Scientist: The target is single-stranded DNA-binding protein from a Saprospiraceae bacterium.

Target sequence: MVSFKNKVQLIGYIGQEVQLRKLNNGTSVATISLATNNSYKKANGEVVKTTDWHTLIAWGRTAELFHELTGKGKQVAICGQLRYNTYNDKNGKPQRTTQIFVQEFLVLSPADKHSSK

Starting minibinder: SLDARRARRVLRRIARILRRYPDISAAELERRGERAIAAAGLSPFGQRHVRMTLRFAPEILPGPPVDIPYVSDGEVLPVRVDDDGADDDDHH

Predicted starting complex, target first:
């Protein structure tokens, strides 16, 4: 269970093909783009719809399963932790990213052929 | 696995509730879901699967069959939920 102090839960759609790579020590890492659709009502009654894009990171066997079980257009629910990373770009300039480290996920899309038991 | 079978049974019950009560409030659905979880004998892993599925159940469970694999700590609990009486475990 994700700690109450840093818990993120999102339900959304995979926006791009899941990128799976292996590190030098053999650990798999998956990078996932997830879209969440939201709406809210303005004071004047107008409904506004927005899409937010999130970067998800998964490690190890979870990364491999995410790559194996999902793909572009699939709906997932995830639970994980919010993380901030800083890196220097090729010009030496610091850049900051916000990522969600996936601890658990659930696939919500219609059944593919014969994978159930 | 016993957890997968129990989770399927709970989620099929939730699907039937959603079909019978299409206007059910989110609060009432959650209340009924928690009762079903409490009665089901699921492991903590299975309970997390069902709880996550409940948050979006109205959007997917009344429809065509779905596979809803749940993954945590590198383990998967594969659950398939269909909408039918063709699976007889509810009639025995």
């Amino acid at each position: 269970m994700v700690s109450f102090k840093n818990k993120v839960q999102l339900i959304g759609y995979i926006g791009q093909e899941v990128q799976l790579r292996k590190l030098n020590n053999g650990t798999s890492v998956a990078t996932i783009s997830l879209a969440t659709n939201n709406s809210y009502k303005k004071a004047n009654g107008e409904v506004v719809k927005t899409t937010d894009w999130h970067t998800l990171i998964a490690w190890g066997r979870t990364a491999e399963l995410f790559h194996e079980l999902t793909g572009k257009g699939k709906q997932v629910a995830i639970c994980g932790q919010l993380r901030y990373n800083t890196y220097n770009d090729k010009n030496g300039k610091p850049q900051r990213t916000t990522q969600i480290f996936v601890q658990e996920f659930l696939v919500l899309s219609p059944a593919d052929k014969h994978s159930s038991k | 696995s016993l957890d997968a079978r129990r989770a399927r049974r709970v989620l099929r019950r939730i699907a039937r509730i959603l079909r019978r009560y299409p206007d059910i409030s989110a609060a009432e659905l959650e209340r009924r879901g928690e009762r079903a979880i409490a009665a089901a004998g699921l492991s903590p892993f299975g309970q997390r699967h069902v709880r996550m599925t409940l948050r979006f159940a109205p959007e997917i469970l009344p429809g065509p069959p779905v596979d809803i694999p749940y993954v945590s700590d590198g383990e998967v609990l594969p659950v398939r939920v269909d909408d039918d009486g063709a699976d007889d475990d509810d009639h025995h």

Colleague: All structures and binding effects here are predicted by computation rather than measured.

Scientist: The first candidate carries F56I, in the binder's third helix. What happens?

Colleague: F56 rests against target I11, A77, L106 and L108. The swap is predicted to be neutral. Isoleucine keeps only I11 and L108, so a smaller hydrophobic group seems adequate in this setting. The starting design remains the baseline.

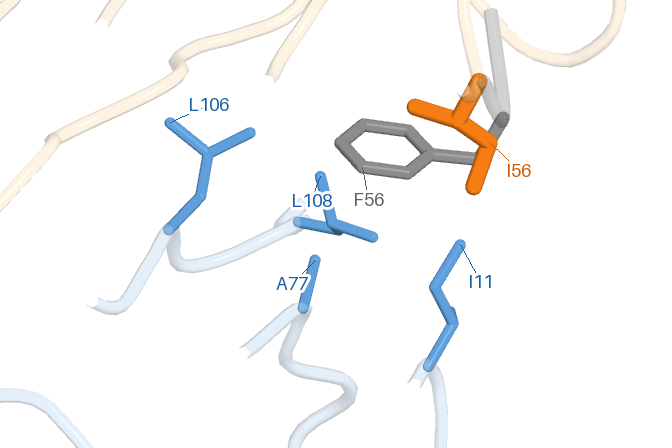
F56I beside target I11, A77, L106 and L108, with the old side chain gray, the new one orange and target residues blue. Only one of the repeated predictions is pictured each time, with dashes for its possible hydrogen bonds; the text follows the consensus of the predictions, so the two can differ.

Scientist: What about S72D, in the binder's first strand?

Colleague: S72 grazes target Q103 and E104. Aspartate is expected to hurt, so serine stays. This candidate cannot be placed reliably on the target, which leaves repulsion from E104 as only a possible explanation.

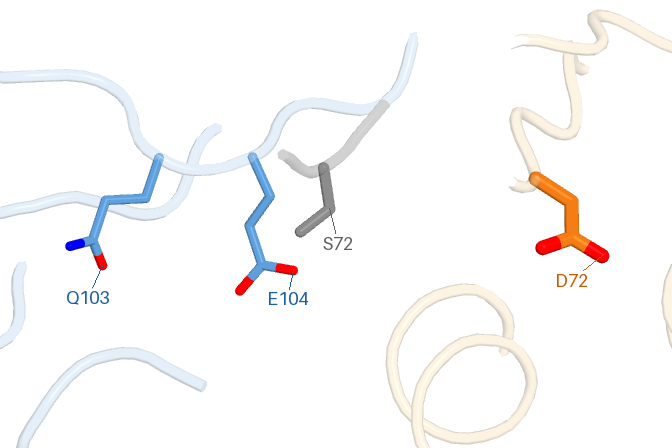
S72D laid onto the earlier design's pose, near target Q103 and E104.

Scientist: And V66I, in the same strand?

Colleague: V66 only brushes target S109, P110 and A111. The swap is predicted to be strongly beneficial and enters the baseline. I66 reaches target L108, suggesting that its extra carbon improves hydrophobic packing. Elsewhere, binder R55 gains a salt bridge to target E104, while binder G74 loses its backbone hydrogen bond to target T62, so a wider adjustment may contribute.

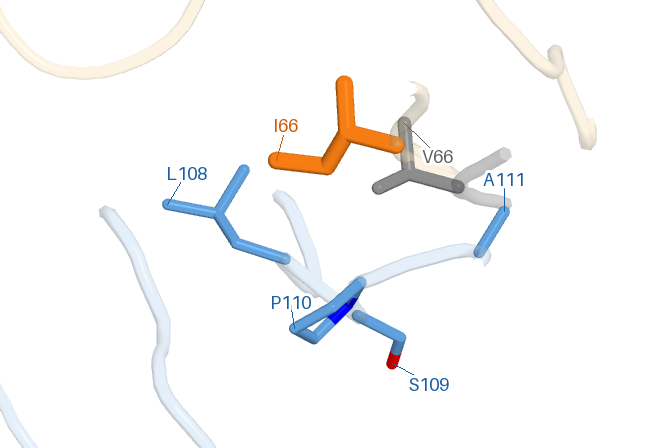
V66I with target L108, S109, P110 and A111.

Scientist: What does D67S do next door?

Colleague: D67 forms a backbone hydrogen bond with target S109 and touches target A111. Serine is expected to help and is carried forward. It keeps the bond and loses the A111 contact, which hardly explains a gain. Perhaps this position is better without a negative charge, which is costly to shield from water.

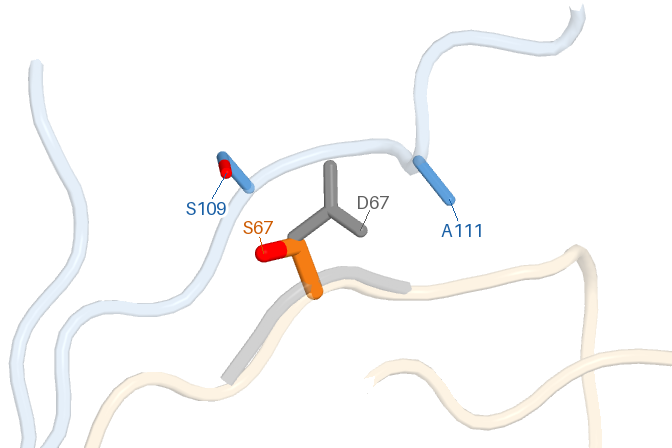
D67S with target S109 and A111.

Scientist: How does P69V fare, further along that strand?

Colleague: P69 lies against target V107, and their backbones share a hydrogen bond. Valine is expected to help greatly and joins the baseline. The bond persists without that packing, and binder S67 now settles against target S109. Proline has a constrained backbone with no amide hydrogen, whereas valine favors extended strands, so the likely gain is more regular pairing with the target's strand.

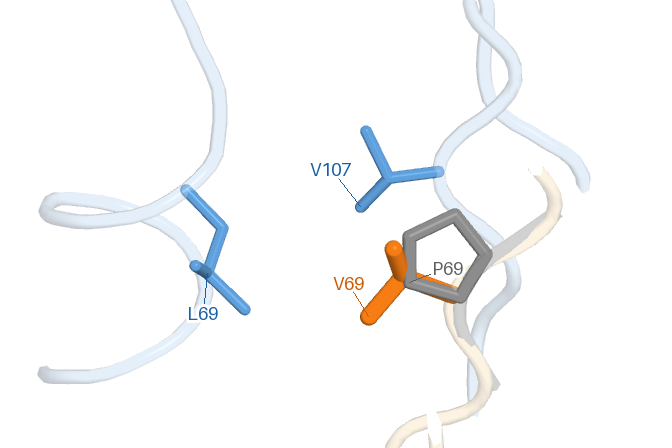
P69V with target L69 and V107.

Scientist: What about R80M, in the binder's second strand?

Colleague: R80 contacts target A111 and hydrogen-bonds to the backbone of target D112. The prediction is neutral, so arginine stays. Methionine keeps the A111 contact without the bond, suggesting that the bond adds little.

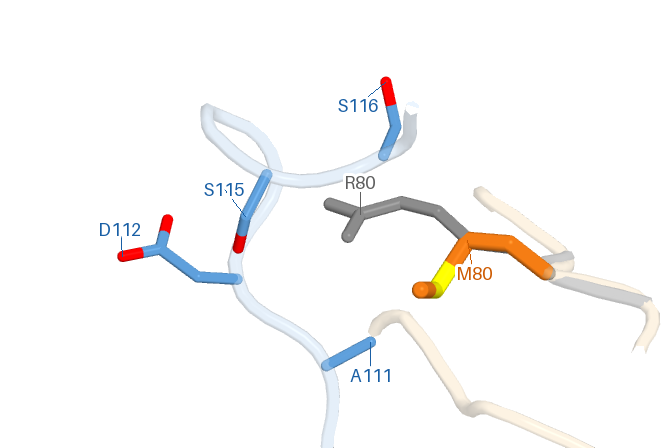
R80M with target A111, D112, S115 and S116.

Scientist: And V76I, also in the second strand?

Colleague: V76 sits against target L65. No real change is expected, and valine is retained. Isoleucine meets the same leucine, its extra carbon apparently finding nothing more to grip.

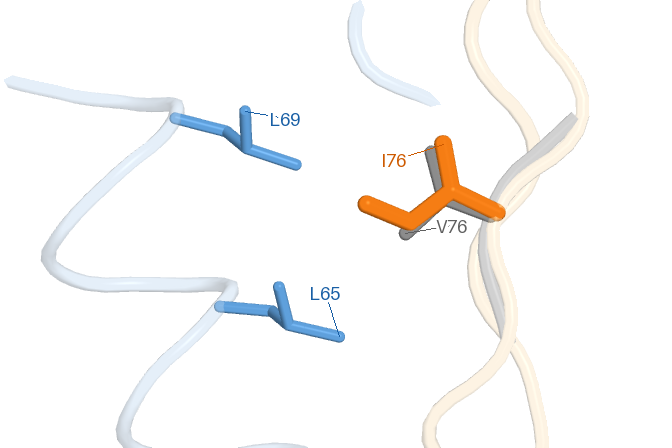
V76I with target L65 and L69.

Scientist: Back in the third helix, what does E59S do?

Colleague: E59 makes only glancing contact with target I11. The swap is predicted to be neutral and is set aside. Serine is equally peripheral, which probably explains the indifference.

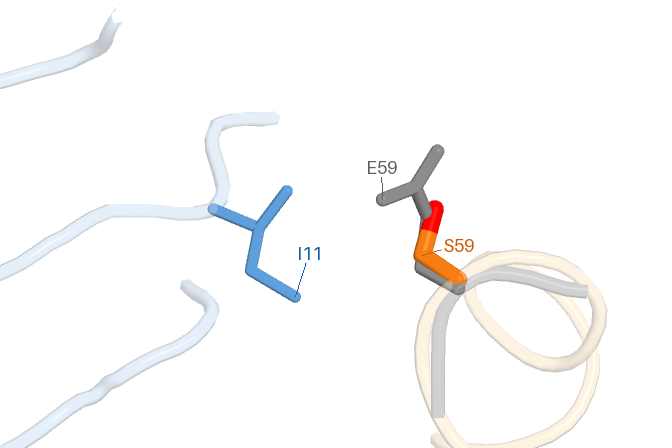
E59S with target I11.

Scientist: What about F56M?

Colleague: In the current baseline, F56 nestles against target Q9, L10, I11 and A77. Methionine is predicted to be deleterious, so phenylalanine stays. M56 touches target I11 and L108, binder M52 trades target C79 for A77, and binder R55 loses its salt bridge to target E104. The ring may help seat this helix. Isoleucine is tolerated in the starting design, but that design has no such bridge to lose.

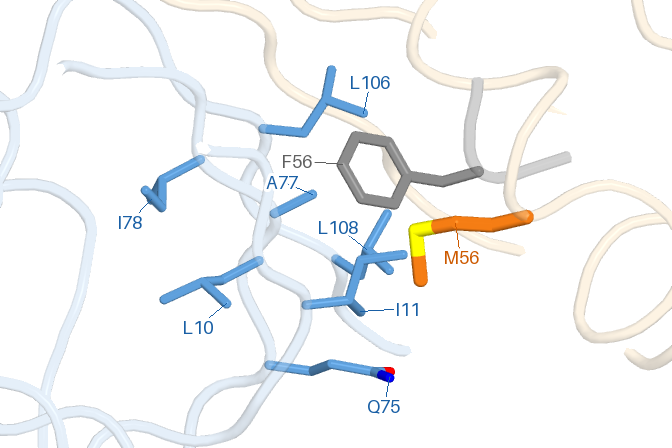
F56M with target L10, I11, A77 and L108 among the surrounding residues.

Scientist: And V71T, in the first strand?

Colleague: V71 contacts target L65 and F105 and pairs with the backbone of F105. Threonine is expected to hurt and is dropped. All those contacts survive, so the cause may be chemical: a hydroxyl replaces a methyl beside hydrophobic side chains that cannot make up for the water it loses.

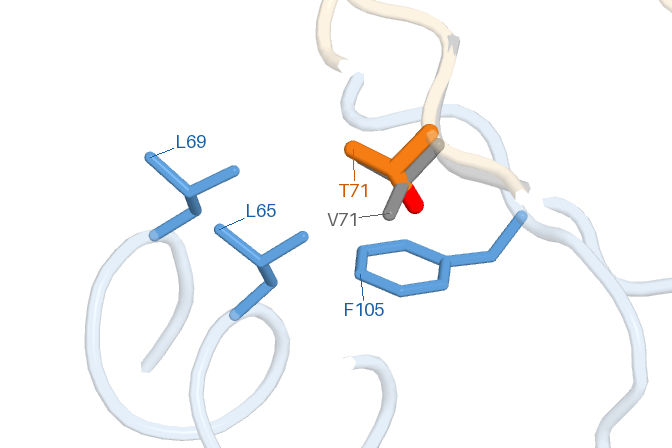
V71T with target L65, L69 and F105.

Scientist: How does R80K compare with the baseline?

Colleague: Arginine, as before, meets target A111 and the D112 backbone. Lysine is predicted to be neutral and is not adopted. It keeps both interactions and adds a hydrogen bond to target S115, which may be worth little where water competes.

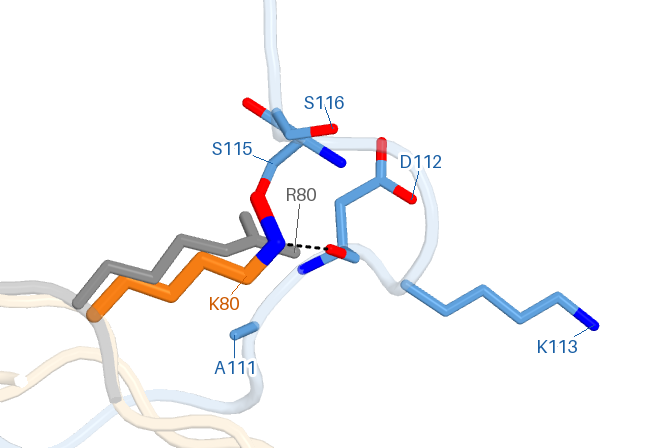
R80K with target A111, D112, K113, S115 and S116.

Scientist: What happens with S67T?

Colleague: S67 leans on target S109 and bonds with its backbone. Threonine is expected neither to help nor to hurt, leaving the baseline unchanged. The packing goes but the backbone bond remains, and that bond probably matters more.

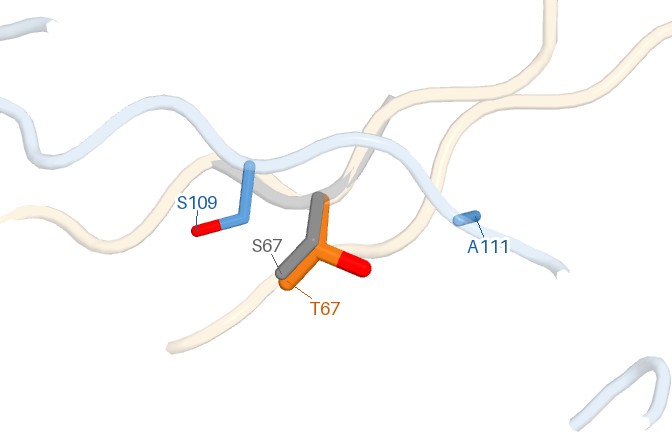
S67T with target S109 and A111.

Scientist: And I68V, one position along?

Colleague: I68 lies against target L106 and L108. This swap is predicted to be neutral, so isoleucine stays. Valine still reaches both leucines, apparently covering them well enough with one carbon fewer.

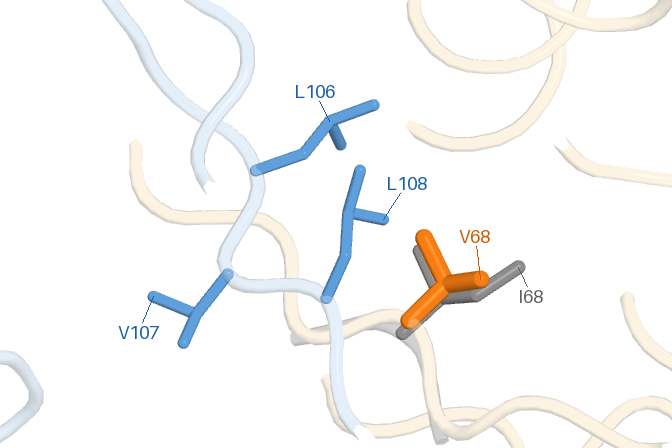
I68V with target L106, V107 and L108.

Scientist: What about I68Y?

Colleague: Again, isoleucine starts out touching target L106 and L108. Tyrosine is predicted to be strongly deleterious and is discarded. It retains only L108, and binder S67 loses its packing against target S109. The long, polar-tipped ring probably fits poorly in a space that accepts isoleucine or valine, disturbing the strand around it.

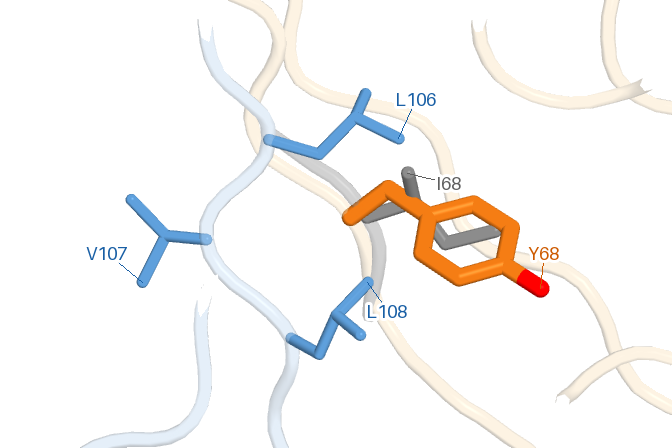
I68Y with target L106, V107 and L108.

Scientist: How does S67Q fare?

Colleague: S67 has both packing and a backbone bond with target S109. Glutamine is expected to make little difference, so serine remains. Only the bond persists, while binder E59 gains contact with target I11. Serine, threonine and glutamine fare alike, supporting the idea that the earlier gain comes from removing aspartate's charge.

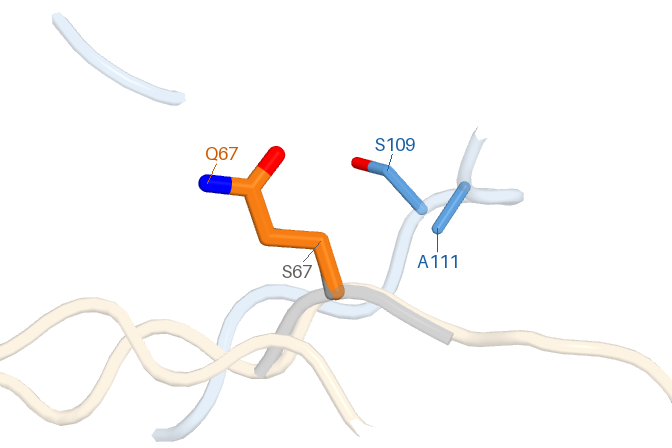
S67Q with target S109 and A111.

Scientist: And R80Y?

Colleague: R80 still touches target A111 and bonds to the D112 backbone. Tyrosine is predicted to be neutral, and the baseline holds. It keeps A111 and loses the bond, while binder R55 picks up target C79. With methionine, lysine and tyrosine all matching arginine, neither charge nor that bond seems essential here.

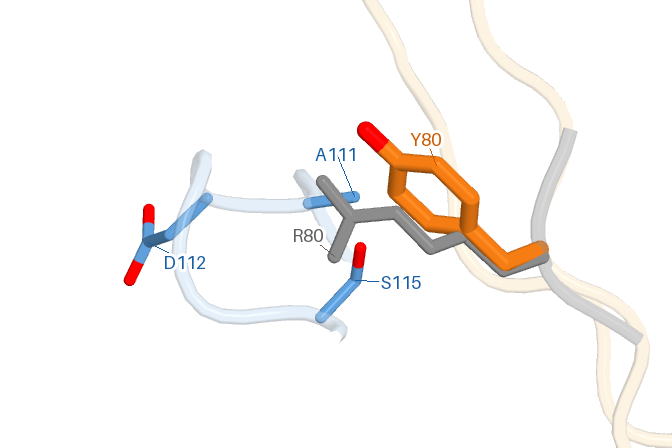
R80Y with target A111, D112 and S115.

Scientist: Which candidate is best overall?

Colleague: The one combining V66I, D67S and P69V. It is predicted to bind far better than the start, with a confidently modelled interface.

Final sequence: SLDARRARRVLRRIARILRRYPDISAAELERRGERAIAAAGLSPFGQRHVRMTLRFAPEILPGPPISIVYVSDGEVLPVRVDDDGADDDDHH

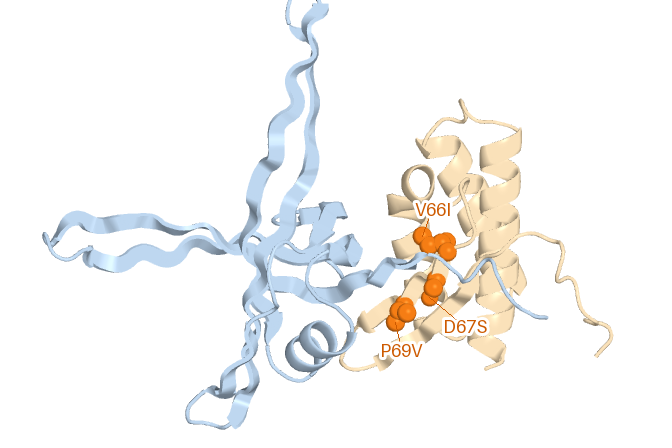
The whole final complex, with the target pale blue, the binder pale orange and side chains that differ from the start as orange spheres.

Scientist: So what does this target want from a binder?

Colleague: The predictions favor a strand paired along the target's own, with binder positions 67, 69 and 71 bonding to the backbones of target S109, V107 and F105. They prefer isoleucine at 66 against target L108, an uncharged polar residue at 67, isoleucine or valine at 68 against target L106 and L108, and valine at 69 and 71.

Alongside, binder F56 covers target I11 and A77, and binder R55 forms a salt bridge with target E104. Binder M52 and Y70 both contact target E104 and L106, though no swap tests positions 52, 55 or 70. Binder positions 59, 76 and 80 tolerate the alternatives tried.

In the binder, the predictions argue against aspartate at 67 or 72, proline at 69, methionine at 56, a polar threonine at 71 and a bulky tyrosine at 68.